# Fitting a minibinder to SUFU

How can a small helical protein cover a surface that is partly greasy and partly charged? This site on Suppressor of fused protein (SUFU), from Cellulomonadaceae, sets nonpolar helix and strand residues among loops carrying arginine and glutamate. A binder must bury the former without stranding the latter away from water or a partner.

Target sequence: MTAPTPHDLARTILAQPPYGRPTYRALTAEDGPPAPGFMITAATPTTSDPQLVAAVPGIRWLVAFMNYTARDISGLTGDLTGSEVAVLPGAVFGAVGSFRPEGAPFDVLVAAEMVREPMPDPVWPADNAGMERMVLEALFAPSLPSTEDPAKYTGPFAWETPQG

Starting binder: SYDELVEMIREAFERGRYGDANFLLFILFEALKADPNLTEEEREYYRKFAEEAKRKREERGLPTRVAEKAIEALDELKS

Folding the sequences together gives this model.
């Protein structure tokens, strides 16, 4: 079995289901938050399981990505408990808002993807309060403990402001 | 191959899949950056391709930052 070429890997990722649902990444105080408007500049691992990253020691911000173009790549990992969603380079996000869940050591930063192509409606609501409520509900939903290592979804990610 | 990526980028863009096209462009320039055998003729060809991608995106008000980074990376390979 040979290693995949870059175009084979890209084709494989783009064949995966688009994931138009929220995904999450943990940042520590040393990492700092992204700017209110940002473009992803490298493929960014995120998790569909906010509770996985909410428990990360030292978490200061939980970034909630309200996606359109991300890809659910959990099927590629061979991990039965996989939650990995790839946020792709070139995706542009704008700040929705921030809030601190009751009792949490972190702020949630909600950012919504901005698209200019025909897309199915996302499962997340268009209004800011609705998006924040969806994230909050996911954080407190009953769930089974994950065995997945949160390290992949923790730490700074590559972004730039979208202006050239 | 690079030709396949170029074709995929063009096809995605023609179908209005601008996010896919942008991602594929990123993949192409990462592969080109890592190629120790890239010729000057190839580098210039892909630089022109990235310039054209930038122009097409500007015309539609689409983000150009990936194309700009591709151009910068290819210029850095010139020695």
């Amino acid at each position: 079995m040979t290693a995949p070429t870059p175009h084979d890997l890209a084709r494989t990722i783009l064949a995966q289901p688009p994931y138009g649902r929220p995904t999450y990444r943990a940042l520590t105080a040393e990492d700092g938050p992204p700017a209110p408007g940002f473009m992803i500049t490298a493929a960014t691992p995120t998790t569909s399981d906010p509770q996985l990253v909410a428990a990360v020691p030292g978490i200061r911000w939980l970034v909630a990505f309200m996606n359109y173009t991300a890809r659910d790549i959990s099927g590629l990992t061979g991990d039965l408990t996989g939650s990995e969603v790839a946020v792709l380079p070139g995706a542009v996000f704008g700040a929705v808002g921030s809030f601190r869940p009751e009792g949490a050591p972190f702020d949630v930063l909600v950012a919504a993807e901005m698209v200019r192509e025909p897309m199915p409606d996302p499962v997340w609501p268009a209004d800011n309060a609705g998006m924040e409520r969806m994230v909050l509900e996911a954080l407190f939903a009953p769930s089974l403990p994950s065995t997945e290592d949160p390290a992949k979804y923790t730490g700074p990610f590559a972004w730039e402001t979208p202006q050239g | 191959s690079y030709d396949e990526l170029v074709e995929m980028i063009r096809e995605a863009f023609e179908r209005g899949r601008y996010g896919d096209a942008n991602f594929l462009l990123f993949i192409l320039f990462e592969a080109l950056k890592a190629d120790p055998n890239l010729t000057e003729e190839e580098r210039e060809y892909y630089r022109k391709f990235a310039e054209e991608a930038k122009r097409k995106r500007e015309e539609r008000g689409l983000p150009t930052r990936v194309a700009e980074k591709a151009i910068e990376a290819l210029d850095e390979l010139k020695s």

All structures here are computer models, and every outcome is predicted from them rather than measured. Each step changes the incumbent, the best binder so far, and is compared with it.

## Step 1: L5F + I9T + R10E + I27E

The binder's Leu5 rests against target His7, and its Ile27 against target Pro6 and Ala10. Binder Ile9 and Arg10 have no lasting contact with SUFU.

The predicted effect is positive, and this variant becomes the incumbent. Phe5 spreads over target Pro6, His7 and Ala10, Glu27 only grazes target Pro89, and Thr9 and Glu10 stay clear. Binder Arg65 also reaches target Pro162. Because the changes arrive together, none can be credited individually.

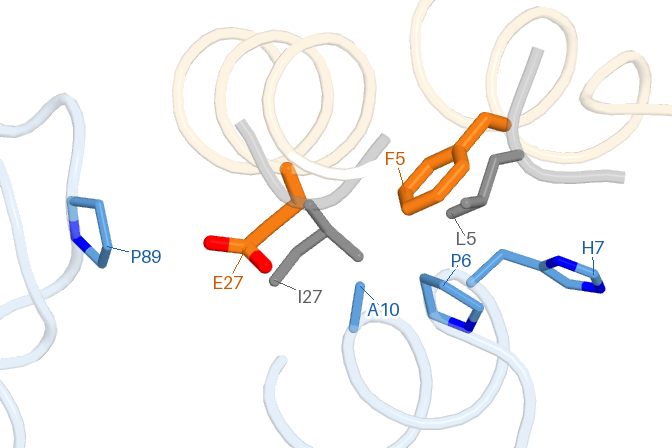
L5F and I27E beside target Pro6, His7, Ala10 and Pro89, with old side chains gray, new ones orange and target residues blue. Dashes in these pictures mark polar contacts in a single prediction; the discussion ignores those that don't recur across predictions.

## Step 2: Y18F + G19A + L24A + K69E

On the binder, Tyr18 lies against target Arg116 and Glu117, Gly19 brushes target Thr69 and Glu117, and Leu24 meets target Leu14. Binder Lys69 touches target Met39 and forms a salt bridge with target Glu160.

Predicted binding is far weaker, so the incumbent stays. The variant cannot be placed reliably. Glu69 may repel the target's Glu160, and Ala24 may uncover its Leu14, but the causes are not separable.

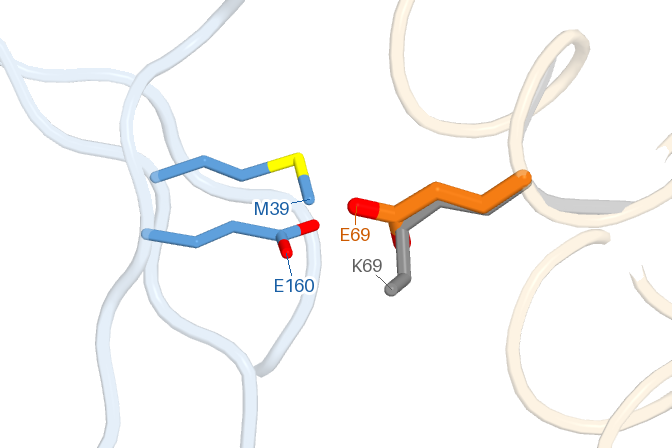
K69E near target Met39 and Glu160, with the variant laid onto the earlier design's pose.

## Step 3: F23G

Binder Phe23 sits among the target's Ala10, Ile13, Leu14, Leu88 and Pro89.

Glycine here is predicted to weaken binding greatly and is dropped. No dependable complex emerges. Removing the ring probably leaves this hydrophobic patch unfilled, and glycine also tends to destabilize helices.

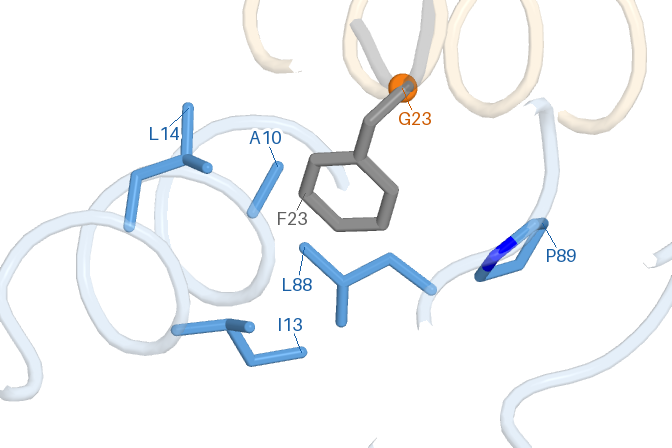
F23G amid target Ala10, Ile13, Leu14, Leu88 and Pro89, with the variant laid onto the earlier design's pose.

## Step 4: N22T

The binder's Asn22 leans on target Gly90.

The variant ranks about the same, and asparagine is kept. Thr22 makes the same contact, suggesting that either small polar side chain fits. Elsewhere, binder Pro63 gains target Arg116 while binder Arg65 loses target Pro162.

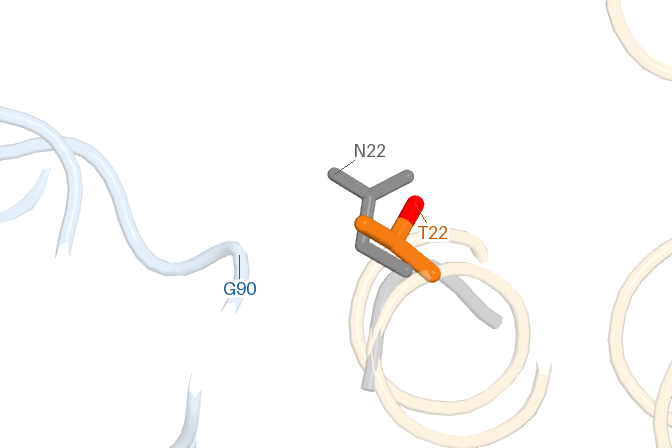
N22T next to target Gly90.

## Step 5: F23H

Histidine replaces the binder's Phe23, whose ring nestles between the target's Ala10, Ile13, Leu14, Leu88 and Pro89.

This is a much poorer predicted binder, and Phe23 stays. Its position on the target is uncertain. Histidine is aromatic but smaller, with nitrogens that are costly to bury. Together with glycine, it suggests that the patch needs both bulk and nonpolar character.

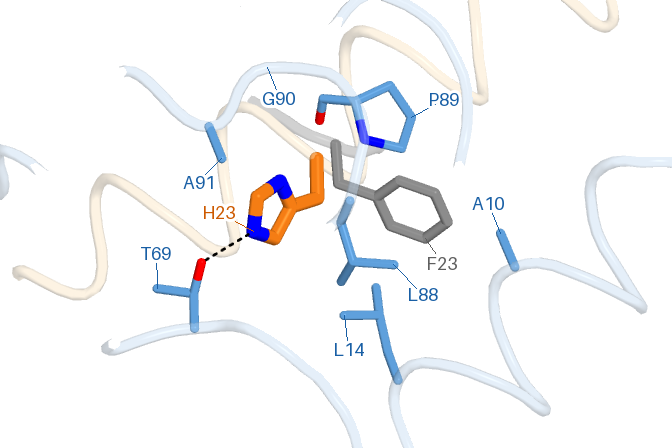
F23H with target Ala10, Leu14, Leu88, Pro89 and nearby residues.

## Step 6: F5L

Binder Phe5, which covers target Pro6, His7 and Ala10, returns to leucine.

The change is predicted to strengthen binding greatly, giving a new incumbent. Leu5 keeps target Pro6 and His7 but gives up Ala10. Binder Pro63 picks up target Arg116, and binder Arg65 leaves target Pro162.

Touching more is evidently not always better: the ring may have crowded the target helix. The gain in step 1 therefore seems to come from somewhere among I9T, R10E and I27E, all of which remain.

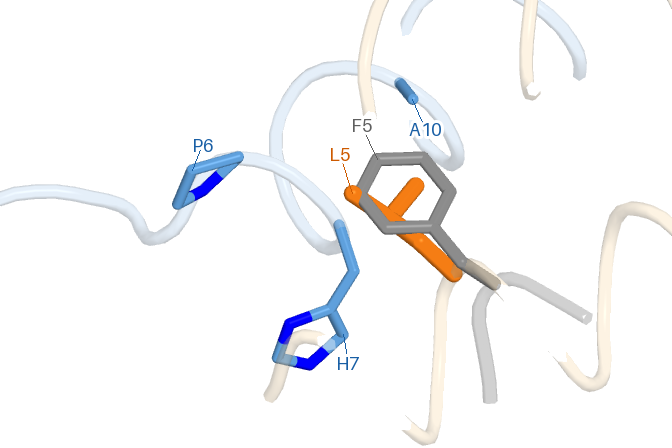
F5L against target Pro6, His7 and Ala10.

## Step 7: T9I + N37D + K69E + L74F

Binder Thr9, Asn37 and Leu74 make no persistent target contact, whereas binder Lys69 pairs with target Glu160.

The combination ranks far worse and is discarded. Modelling finds no trustworthy arrangement. As in step 2, an acid replaces the partner of target Glu160, making repulsion plausible, although neither step isolates K69E.

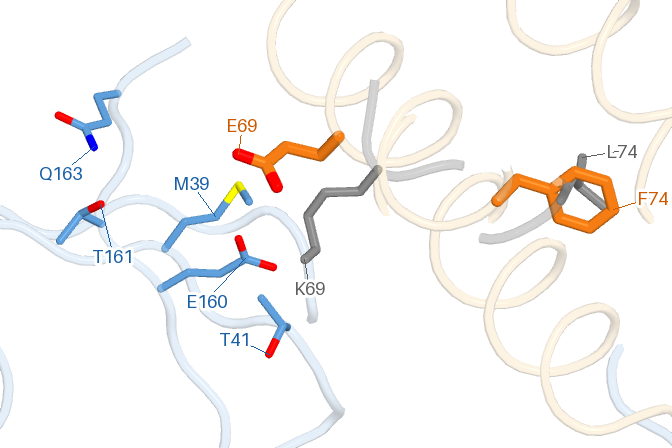
K69E and L74F with target Met39, Thr41, Glu160, Thr161 and Gln163.

## Step 8: P63F

Pro63, in a binder loop, lies against target Arg116.

The predicted effect is strongly negative, and proline is retained. Phe63 reaches target Val92 and Met114, and binder Val66 gains target Met39, but binder Phe26 loses target Gly90. Proline restricts the backbone, so its loop shape may matter more than added hydrophobic contact.

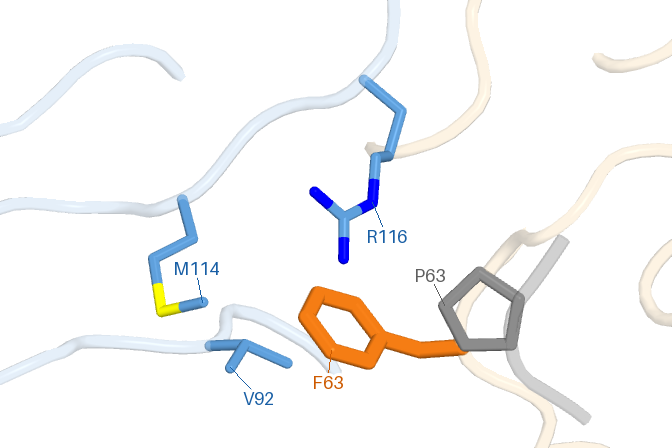
P63F among target Val92, Met114 and Arg116.

## Step 9: S1I

The binder's first residue, Ser1, just skims target His7.

Predicted binding is much weaker with isoleucine, which is not adopted. Ile1 skims the same histidine, and binder Arg65 gains target Pro162. These contacts do not explain the loss.

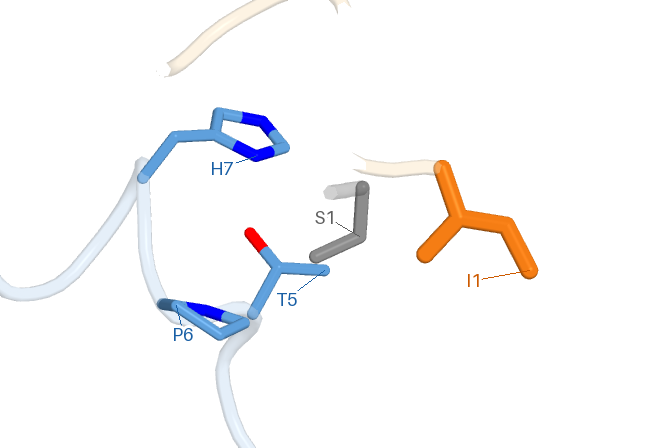
S1I near target Thr5, Pro6 and His7.

## Step 10: S1M + F26Q + E30K + A31E

Binder Phe26 covers target Met39, Thr41, Pro89 and Gly90, and binder Ala31 meets target Pro6. The binder's Ser1 grazes target His7, while its Glu30 has no regular partner on SUFU.

Together these changes are predicted to weaken binding severely, and the incumbent stands. No binding geometry is well supported. Polar groups at positions 26 and 31 would face largely nonpolar surface, though the other changes may contribute.

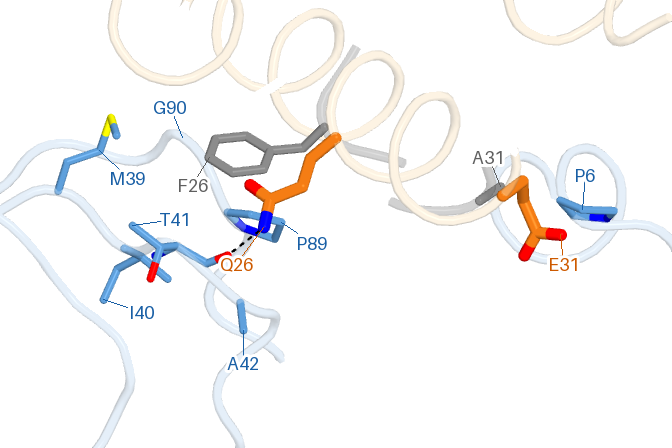
F26Q and A31E with target residues including Pro6, Met39, Thr41 and Pro89.

## Step 11: S1M + F26K + N37E + R65E

Binder Arg65 rests on target Met39 and makes a salt bridge to target Glu160. Binder Phe26 spans target Met39, Thr41, Pro89 and Gly90; binder Ser1 brushes target His7, and binder Asn37 lacks a stable contact.

The result ranks far worse and is set aside. The model cannot dock it convincingly. Burying Lys26 or bringing Glu65 near the target's Glu160 could each be costly, but blame cannot be assigned.

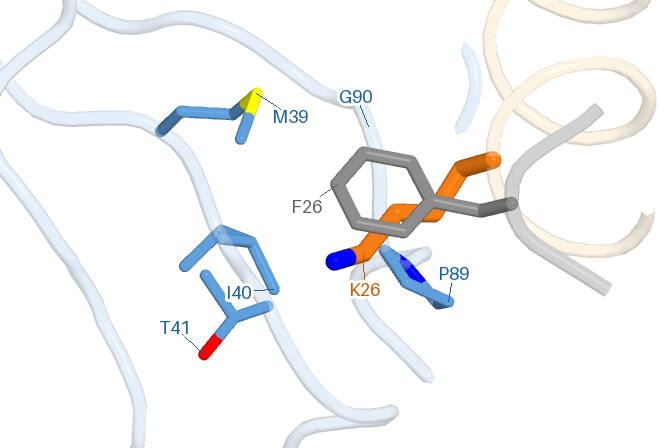
F26K beside target Met39, Ile40, Thr41, Pro89 and Gly90.

## Step 12: D20E

The binder's Asp20 touches target Leu14 and forms a salt bridge with target Arg71.

Glutamate makes a poorer predicted binder, so aspartate stays. The salt bridge survives, but the Leu14 contact goes, as do backbone hydrogen bonds from binder Tyr18 and Gly19 to target Glu117. Binder Phe26 also loses target Gly90, while binder Arg65 gains target Pro162. The extra methylene probably preserves the charge pair only by shifting the helix.

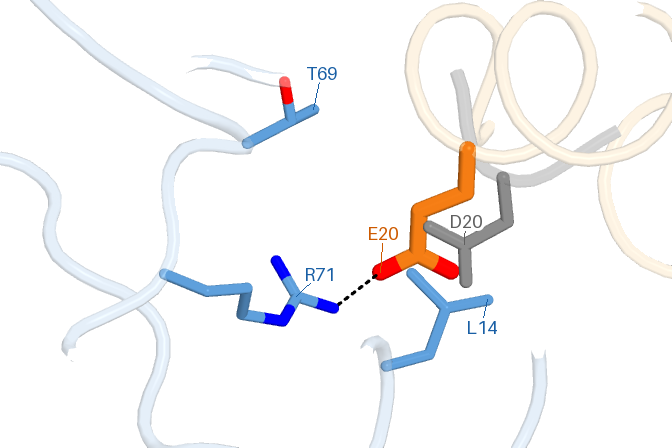
D20E with target Leu14, Thr69 and Arg71.

## Step 13: E4N + D20N + N22S + A31W

Binder Glu4 hydrogen-bonds to target His7, and binder Asp20 engages target Leu14 and Arg71. The binder's Asn22 lightly touches target Pro89, and its Ala31 meets target Pro6.

The predicted effect is heavily negative, and nothing is carried forward. Asn4 keeps the hydrogen bond, Ser22 grazes target Pro89 and Gly90, and Trp31 adds target Leu9. Asn20 holds target Arg71 through a hydrogen bond instead of a salt bridge. That lost charge or the tryptophan's bulk may be responsible, but neither is tested alone.

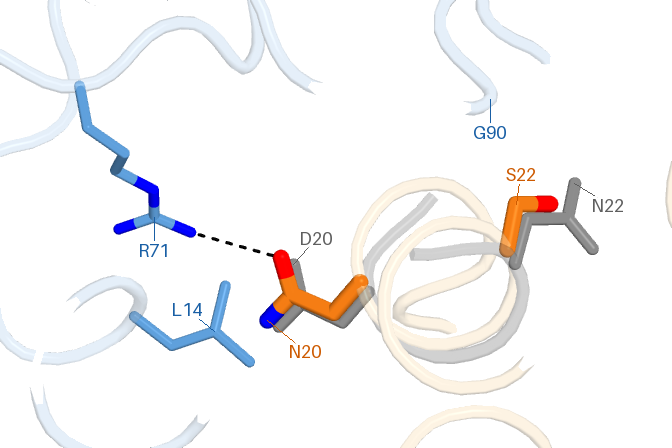
D20N and N22S near target Leu14, Arg71 and Gly90.

## Step 14: F26L

Binder Phe26 stretches from target Met39 and Thr41 to Pro89 and Gly90.

With leucine, predicted binding is far weaker, and the incumbent is unchanged. Leu26 retains only target Pro89. Binder Val66 gains target Met39, but binder Tyr18 loses its backbone hydrogen bond to target Glu117. Hydrophobicity alone seems insufficient here; a broad ring probably spans the surface better, consistent with steps 10 and 11.

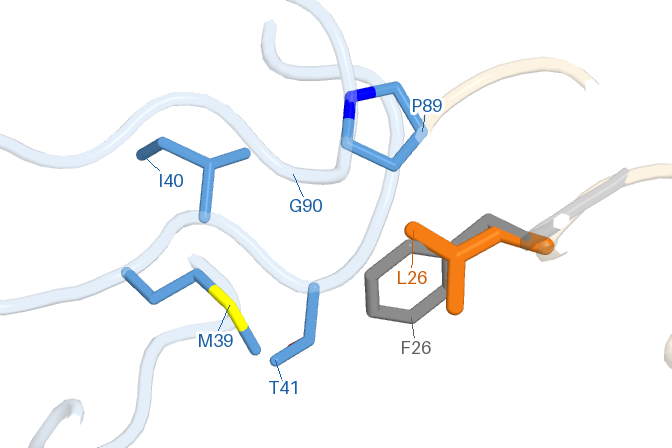
F26L facing target Met39, Ile40, Thr41, Pro89 and Gly90.

## Step 15: L62R

Leu62, in a binder loop, makes glancing contact with target Arg116.

Arginine ranks much worse and is not kept. The complex no longer has a well-defined arrangement. A positive charge beside the target's arginine is a likely problem, even where the original contact is slight.

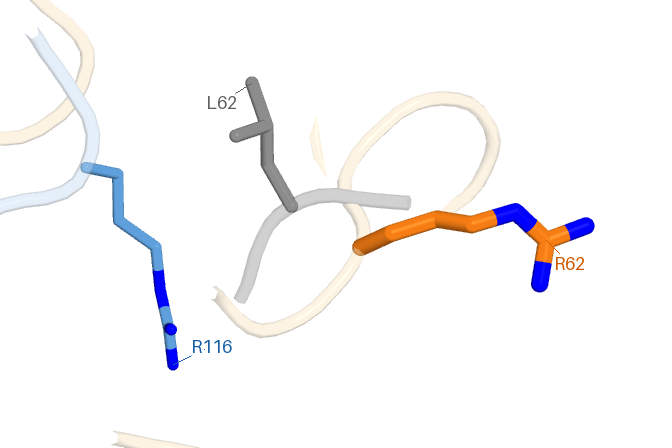
L62R near target Arg116, with the variant laid onto the earlier design's pose.

## Step 16: P63L

Leucine takes the place of binder Pro63, which adjoins target Arg116.

This variant is a far poorer predicted binder, so proline remains. Leu63 only brushes target Val92. Both aromatic and aliphatic replacements fare badly, supporting the inference that proline shapes this loop.

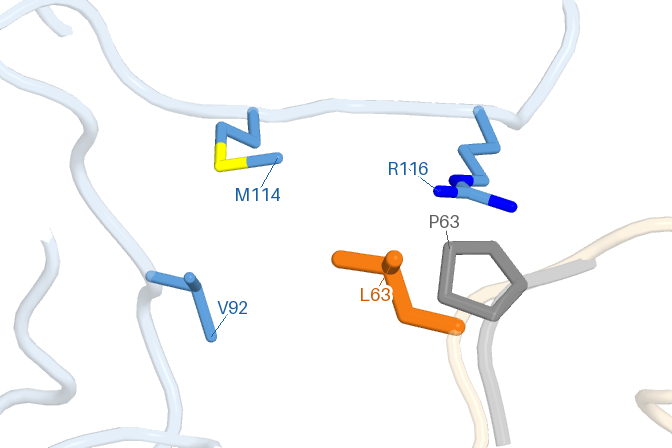
P63L with target Val92, Met114 and Arg116, the old binder laid onto the new pose.

## Step 17: A70V

Ala70, in the binder's fourth helix, has no sustained contact with SUFU.

Predicted binding is stronger, and the variant becomes the incumbent. Val70 also stays off the target. However, binder Asn22 now hydrogen-bonds to the backbone of target Gly90, binder Pro63 moves from target Arg116 to Val92, and binder Arg65 reaches target Pro162. Valine may adjust the binder's internal packing and thereby reposition its interface.

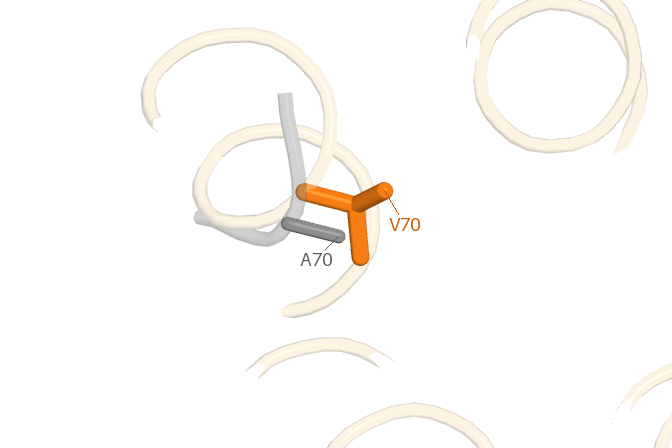
A70V, with no target residue close enough to be drawn.

## Step 18: R65L

Binder Arg65 lies along target Met39, Pro162 and Gly164 and forms a salt bridge with target Glu160.

Leucine is predicted to weaken binding, so arginine is kept. Leu65 preserves contact with target Met39 and Pro162 but loses Gly164 and the salt bridge. Arginine probably suits this mixed surface because it offers a nonpolar stem and a charged tip.

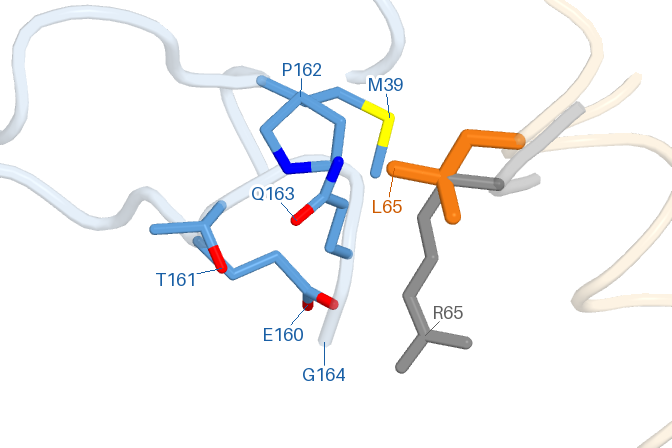
R65L with target Met39, Glu160, Pro162, Gly164 and their neighbors.

## What this target wants

The best design is the incumbent from step 17. It carries I9T + R10E + I27E + A70V, ranks far better than the start, and has a confidently modelled interface.

Final binder: SYDELVEMTEEAFERGRYGDANFLLFELFEALKADPNLTEEEREYYRKFAEEAKRKREERGLPTRVAEKVIEALDELKS

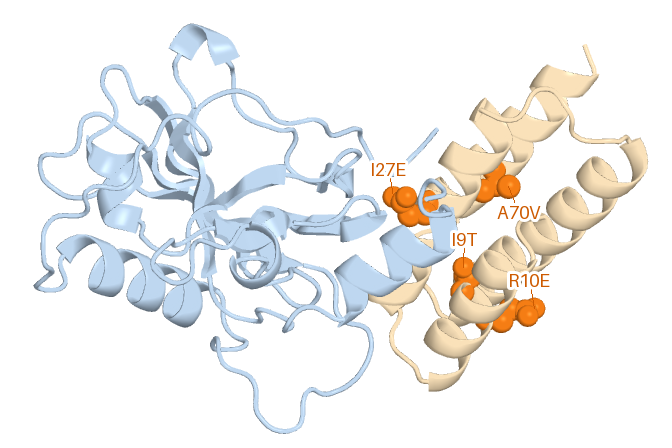
The whole final complex, with target pale blue, binder pale orange and side chains that differ from the start as orange spheres.

The predictions favor phenylalanine at binder position 23, filling the patch around target Ile13, Leu14 and Leu88, and at position 26, spanning target Met39, Thr41 and Pro89. Beside target His7, binder position 5 does better with leucine than phenylalanine.

Around this core, they favor complementary charges: the short binder Asp20 opposite target Arg71, and binder Arg65 and Lys69 opposite target Glu160, although the evidence for Lys69 comes only from combined changes. They also favor binder Ser1, Pro63 and Val70, with a small polar residue at position 22.

The predictions argue against shrinking either central phenylalanine or making it polar, replacing the loop proline with a larger hydrophobe, and setting like charges against target Arg116 or Glu160.